The target is the hemerythrin HHE cation binding domain protein from Methanosarcina.

Target sequence: METIYDVLSQEHKHVLSMFEEAMSSGSKEILFRIKAEIDLHMEGEEKLYYPLLEEKEESRDIARKAYIEHNEERALMYELEGMGKKSENWTARLNELKEVITHHVQDEEGQIFEKSRNILSQQQVGELTLKYLEFKKNYMRKIEAGESLT

Starting minibinder sequence: QSDEGLSPEELWKLRKEINRLITQIFAIARRKGLRDKLKKKLNEIKKSPNLKEEIKKLEKLLKEFEAA

Computed backbone of the complex, before any changes:
């Protein structure tokens, strides 16, 4: 049975695997695909997953730390979008984004998932998984239709 | 829930505003070499009793970092 933990972990692996191609090619097109994956992933977690952890005092601090890590990722992505395509600094900043994402993934697959398994029942995990997959489907539909994501 | 009486949609709007503010402040902090200082302040601000109070603190922090 695929759970939210499996889904999120596979998304983490996919996003990180794209960084080798982005760095070797210098391609802004690949960066935009990384951004699309990251934005969907972060919004789904912030809308559906982290609020469940914030409801409990024992997990509130780690959930709020995760929001902060997401916003550093957003800031780095914003910088990268504004840089010239073959800027010497572009590759260094892209590697820095990879490092920030890697650290976040380590925190999430470690402390956050561990706490989450102690807090969320098997039924809650199942419901969250279905809601996340539906969110993902709706998000992709809006992108394909050119609709606002807000 | 830190903001009693707000609908899920209202809570999500406040969360998006917080995300926007923190992202802006991070962009400034990284340009000015103040990333570690920002992370320490955000750790304290995340302890705010509700999202509206967090936004007020972040608006103040944004002005602080713009002036730094």
């Amino acid at each position: 049975m695929e759970t939210i933990y499996d889904v999120l972990s596979q998304e983490h692996k996919h996003v990180l695997s794209m960084f080798e191609e982005a760095m070797s090619s210098g391609s802004k097109e690949i960066l935009f695909r990384i951004k699309a994956e990251i934005d969907l992933h972060m919004e789904g977690e912030e809308k559906l997953y982290y609020p469940l952890l914030e409801e409990k005092e024992e997990s509130r601090d780690i959930a709020r730390k995760a929001y902060i890590e997401h916003n550093e990722e957003r800031a780095l992505m914003y910088e990268l979008e504004g840089m010239g395509k073959k800027s010497e600094n572009w590759t260094a900043r892209l590697n820095e984004l990879k490092e920030v994402i890697t650290h976040h993934v380590q925190d999430e697959e470690g402390q956050i998932f561990e706490k989450s398994r102690n807090i969320l029942s098997q039924q809650q995990v199942g419901e969250l998984t279905l809601k996340y997959l539906e969110f993902k489907k709706n998000y992709m539909r809006k992108i394909e239709a050119g609709e606002s994501l807000t | 829930q830190s903001d009693e009486g707000l609908s899920p949609e209202e809570l999500w709007k406040l969360r998006k505003e917080i995300n926007r503010l923190i992202t802006q402040i991070f962009a400034i902090a990284r340009r000015k070499g103040l990333r570690d200082k920002l992370k320490k302040k955000l750790n304290e601000i995340k302890k705010s009793p509700n999202l509206k109070e967090e936004i007020k603190k972040l608006e103040k922090l944004l002005k602080e970092f713009e002036a730094a």

All structures and binding changes described here are computed predictions, and none has been checked by experiment.

## Variant 1: F26Y+R35M

The parent, meaning the best design so far, is initially the starting binder. Its F26, on helix 1, rests against target I68, N71 and E72, while R35, on helix 2, forms a salt bridge with E72. Modeling suggests that, upon F26Y+R35M, the binder loses much of its affinity. Y26 hydrogen-bonds to target E72 and touches A75 but leaves I68 and N71, and M35 finds no lasting partner. The hydrogen bond apparently cannot repay the lost packing and charge pairing.

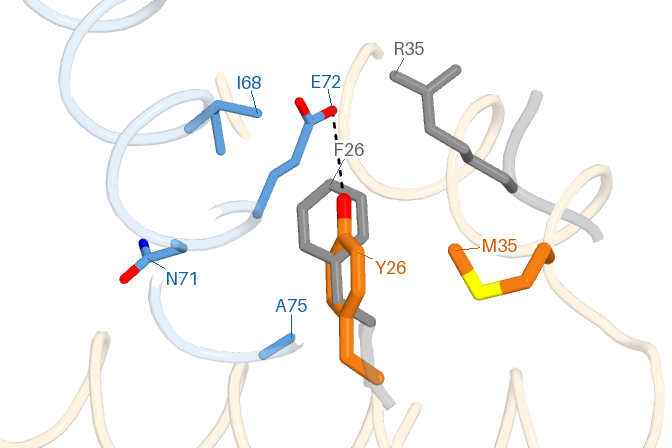
F26Y+R35M is shown with old side chains in gray, new ones in orange, and target I68, N71, E72 and A75 in blue. The close-ups each come from a single predicted structure, whose polar contacts are dashed; the text counts only contacts that most of the models share.

## Variant 2: F26N+K39Y

This pair replaces binder F26, which covers target I68, N71 and E72, and binder K39, which only grazes E72. Due to F26N+K39Y, the interaction is predicted to be severely undermined. The binder cannot be placed reliably, so its new contacts are unknown. Removing the ring is a plausible cause, but the two substitutions are not separated here.

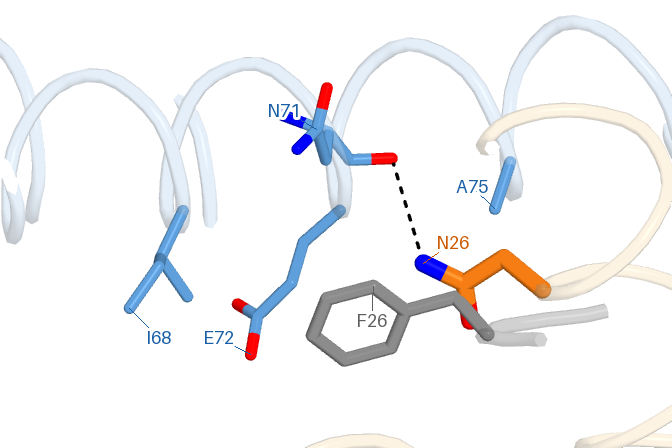
F26N is shown with target I68, N71, E72 and A75.

## Variant 3: F26M+R30K

Binder F26 now changes together with R30, which lies against target L76 and pairs with the acidic E72, E79 and E96. Against the target, the F26M+R30K variant is expected to perform far worse than the parent. The binder shifts, bringing M26 to target A75 and Y78 and K30 to target G82, while binder R35 and L42 lose their contacts. Conserving hydrophobicity and charge seems insufficient without the shape of the ring, the guanidinium group or both.

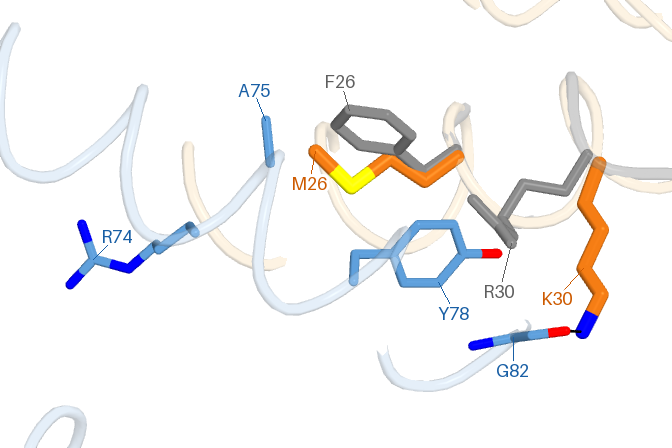
F26M+R30K is shown near target R74, A75, Y78 and G82, with the old binder superimposed on the new pose.

## Variant 4: R15Q

Binder R15, on helix 1, forms a salt bridge with target E54. Modeling suggests that, upon R15Q, the binder gains affinity. Q15 gives up the ion pair and settles against target Y67. An exposed salt bridge often yields little once desolvation is paid for, so a shorter, neutral side chain on the aromatic ring may be the better trade. R15Q is carried forward.

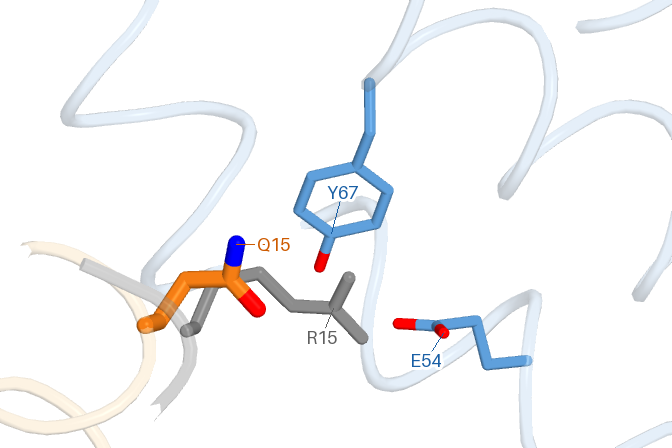
R15Q is shown with target E54 and Y67.

## Variant 5: E9F

Binder E9, early in helix 1, has no persistent contact with the target. Due to E9F, the modeled interaction is greatly weakened. F9 finds no partner either, and binder W12 loses its packing against target E43 and E46. The effect may be indirect, acting through the tryptophan, though the contacts do not show how it is transmitted.

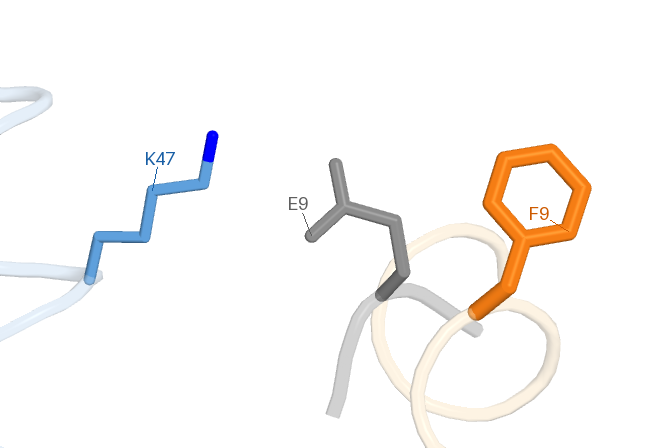
E9F is shown with target K47.

## Variant 6: F26H+R35K

In the parent, F26 spans target I68, N71 and E72, and R35 pairs with that same glutamate. The F26H+R35K variant is predicted to perform much worse than the parent. H26 touches only target A75, K35 merely brushes target E96, and binder N19 loses its hydrogen bond to target N71. A smaller, more polar ring probably covers this surface poorly, although the lost salt bridge may matter too.

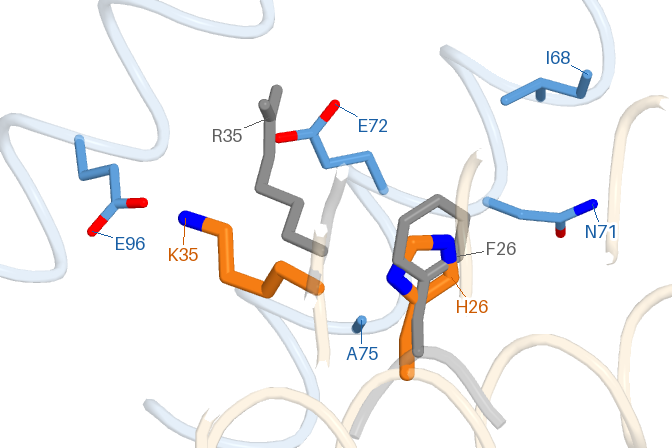
F26H+R35K is shown with target I68, N71, E72, A75 and E96.

## Variant 7: R30K+L42N

Binder R30 lies on target L76 and bridges to E79 and E96, close to the target's positive R93. Binder L42, on helix 2, contacts target I68. Modeling suggests that, upon R30K+L42N, affinity falls sharply. No dependable arrangement of the complex emerges. Lysine may span two carboxylates less well than arginine, and asparagine is a poor partner for isoleucine, so either substitution could be responsible.

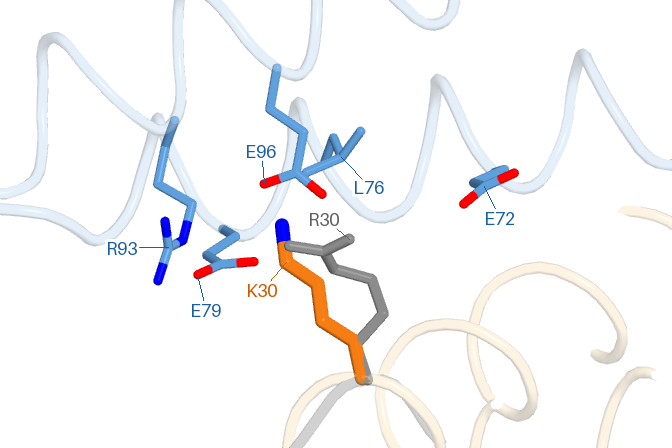
R30K is shown near target E72, L76, E79, R93 and E96, with the variant superimposed on the earlier design's pose.

## Variant 8: W12Q+K16E

On helix 1, binder W12 lies across target E43, E46 and K47, while binder K16 skims target L149 and T150. Due to W12Q+K16E, the interaction is expected to be strongly undermined. Q12 scarcely reaches target K47, and E16 makes no stable contact. The broad indole probably covers the aliphatic parts of these charged side chains as glutamine cannot, but the charge reversal may also contribute.

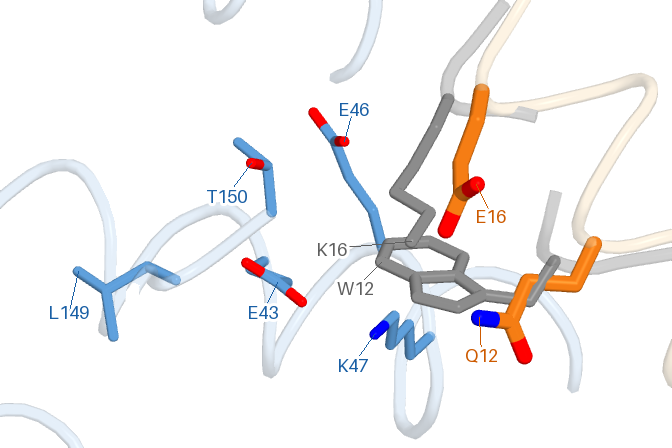
W12Q+K16E is shown with target E43, E46, K47, L149 and T150.

## Variant 9: Q15M

Binder Q15 rests on target Y67, and Q15M gives it a nonpolar side chain of similar length. Against the target, this variant is computed to perform far worse than the parent. M15 still rests on Y67, so the contacts do not explain the loss. The site may prefer a polar tip.

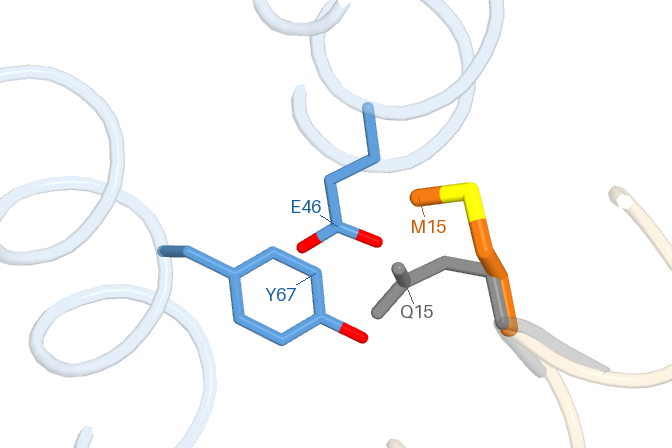
Q15M is shown with target E46 and Y67.

## Variant 10: L11K+A27I

Both positions are on binder helix 1, where L11 has no regular target partner and A27 just reaches target A75. Modeling suggests that, upon L11K+A27I, the binder gains affinity. K11 stays out of the interface, whereas I27 packs against target A75 and Y78. The added hydrophobic contact is the likelier explanation, though a benefit from lysine cannot be excluded. Both substitutions join the parent.

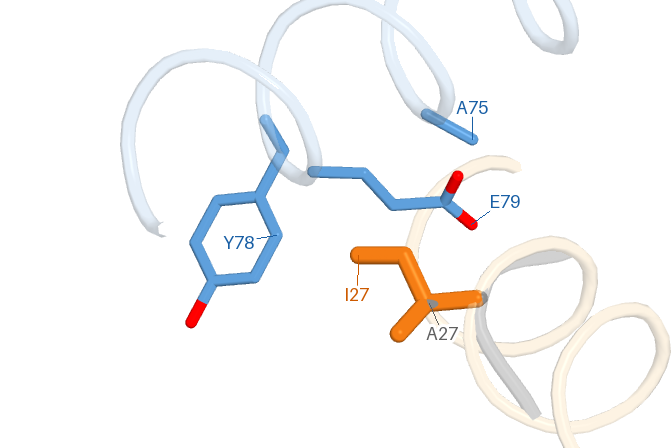
A27I is shown with target A75, Y78 and E79.

## Variant 11: I22Q

Binder I22, on helix 1, presents a hydrocarbon side chain to the polar target N71. Due to I22Q, the predicted interaction is reinforced. Q22 keeps the packing and adds a hydrogen bond to N71, which also gains one from binder T23. Binder Q15 now hydrogen-bonds to target R64, and binder K46 pairs with target D61.

Some contacts lapse, including the salt bridge from binder R30 to target E72. Satisfying the amide of N71 plausibly helps outweigh these losses, and this variant becomes the parent.

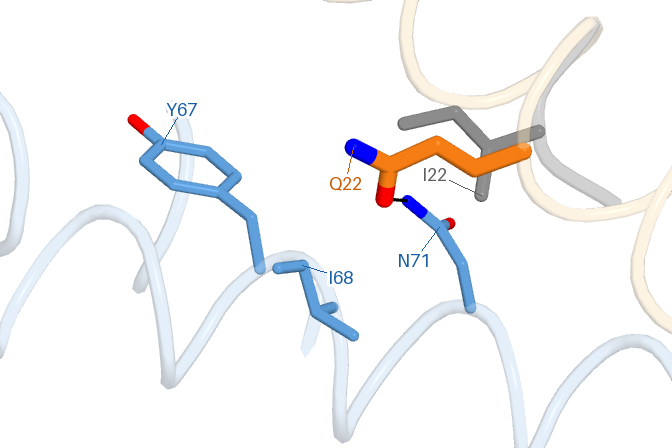
I22Q is shown with target Y67, I68 and N71.

## Variant 12: N19Y

Binder N19, a helical turn from Q22, hydrogen-bonds to target E46 and N71. The N19Y variant is predicted to perform far worse than the parent. The binder docks differently, with Y19 against target Y67 and N71 and neither hydrogen bond retained. The site appears to suit a compact amide that links two polar partners, a role the bulky phenol does not fill.

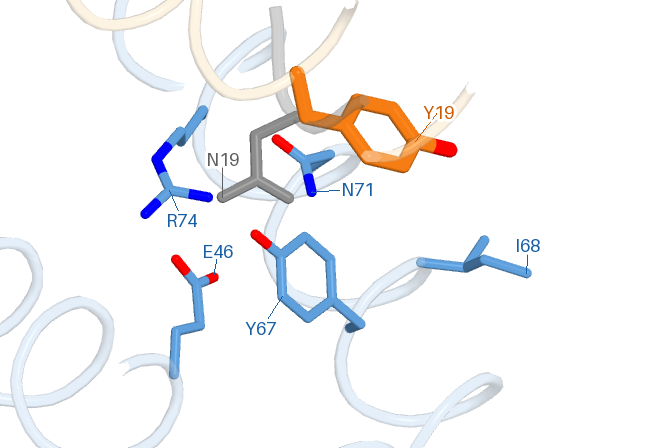
N19Y is shown with target E46, Y67, I68, N71 and R74.

## Variant 13: K46I

Binder K46, on helix 2, pairs with target D61 and runs along R64, K65 and I68. Modeling suggests that, upon K46I, the binder retains about the same affinity. I46 preserves the packing without the salt bridge, and binder R30 regains its bridge to target E72. Either packing matters more than charge here or the regained pair compensates. The parent keeps K46.

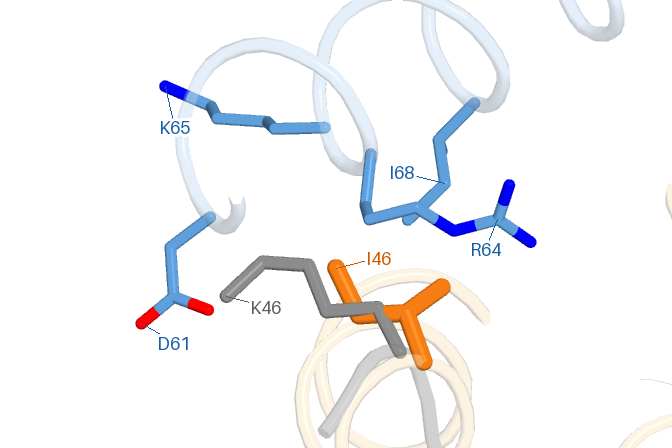
K46I is shown with target D61, R64, K65 and I68.

## Variant 14: I27V

Binder I27 sits against target A75 and Y78, and I27V shortens it by one carbon. With this substitution, the modeled interaction is essentially undisturbed. V27 reaches both residues, suggesting that either branched hydrophobe is large enough for the patch. The parent retains I27.

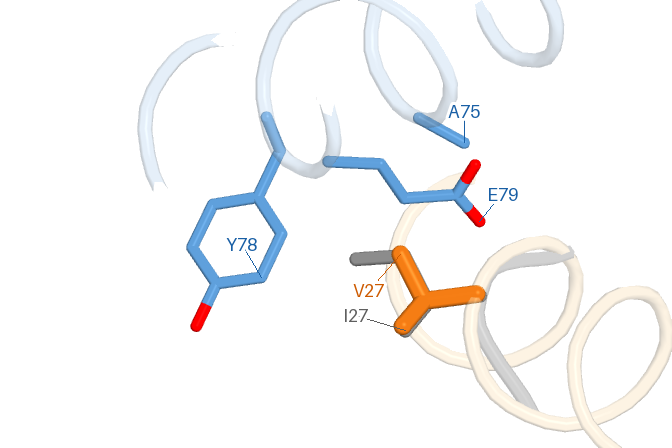
I27V is shown with target A75, Y78 and E79.

## Variant 15: Q15K+F26V

Binder Q15 hydrogen-bonds to target R64 and touches Y67, while binder F26 covers target I68, N71, E72 and A75. The Q15K+F26V variant is expected to perform worse than the parent. K15 stays on Y67 but trades the hydrogen bond for a salt bridge with target E54. V26 reaches only E72 and A75, and binder R35 and K46 lose their salt bridges. Reduced coverage at 26 and the return of a charge at 15 may both contribute.

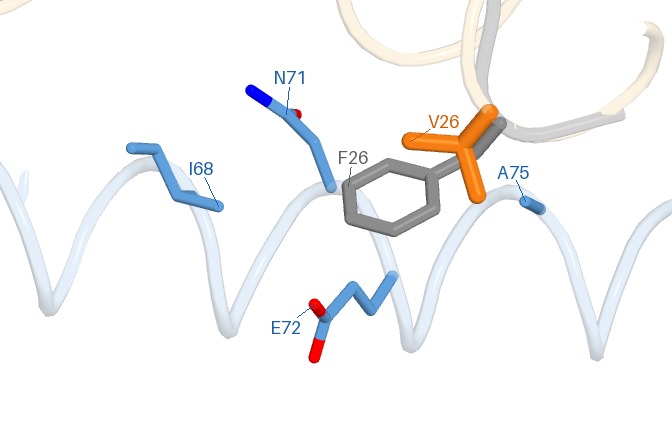
F26V is shown with target I68, N71, E72 and A75.

## Variant 16: F26N

Here the binder's ring over target I68, N71, E72 and A75 is replaced on its own. Due to F26N, the interaction is predicted to be severely undermined. The binder adopts another orientation, and N26 engages only target E72, through packing and a hydrogen bond. This isolates position 26 and suggests that one polar contact cannot replace the phenyl ring's broad packing.

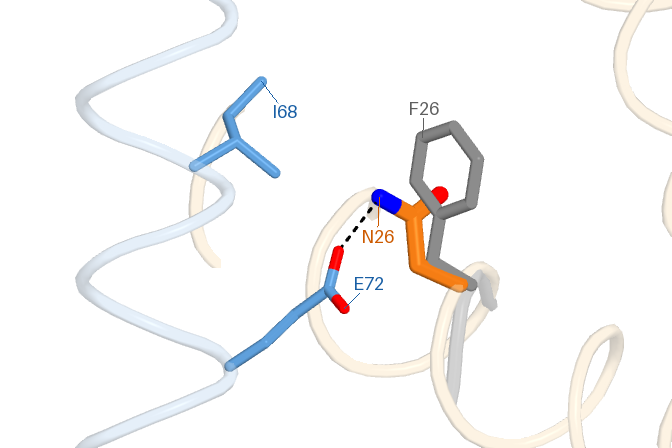
F26N is shown near target I68 and E72, with the old binder superimposed on the new pose.

## The resulting design

The best design overall is variant 11, which carries L11K+R15Q+I22Q+A27I and is predicted to bind far better than the starting binder. Its interface is modeled with confidence.

Final sequence: QSDEGLSPEEKWKLQKEINRLQTQIFIIARRKGLRDKLKKKLNEIKKSPNLKEEIKKLEKLLKEFEAA

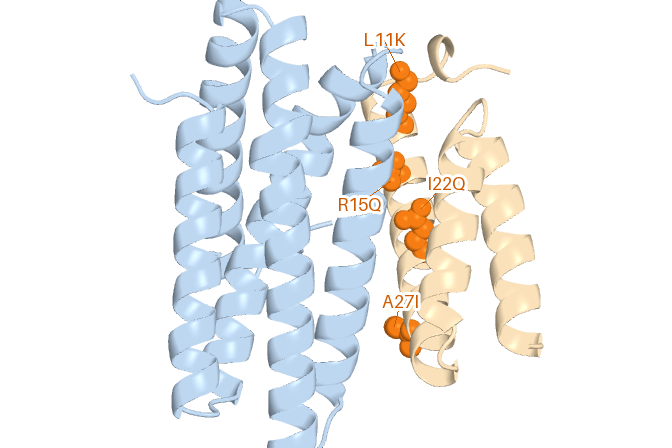
The final complex is shown with the target in pale blue, the binder in pale orange, and side chains that differ from the start as orange spheres.

## What the target wants

The predictions favor a binder whose first helix follows the target helix from R64 to E79, matching its polar and nonpolar patches. Around target N71 they favor the hydrogen-bonding side chains of binder N19, Q22 and T23. At binder position 15, beside target Y67 and R64, glutamine is preferred to arginine or methionine. Phenylalanine is favored at 26, and isoleucine or valine serves at 27 against target A75 and Y78.

On the flanks, the favored design keeps binder W12 over target E43, E46 and K47, binder L42 on target I68, and binder R30 and R35 facing the acidic patch of target E72, E79 and E96. These four positions change only in paired substitutions, so their individual importance is less certain. Binder position 46 accepts lysine or isoleucine, both of which preserve its packing.

The predictions argue against shrinking F26 or making it polar, placing a bulky aromatic at 19, or assuming that lysine can stand in for arginine. They also disfavor phenylalanine at binder position 9, even though that site makes no lasting contact with the target.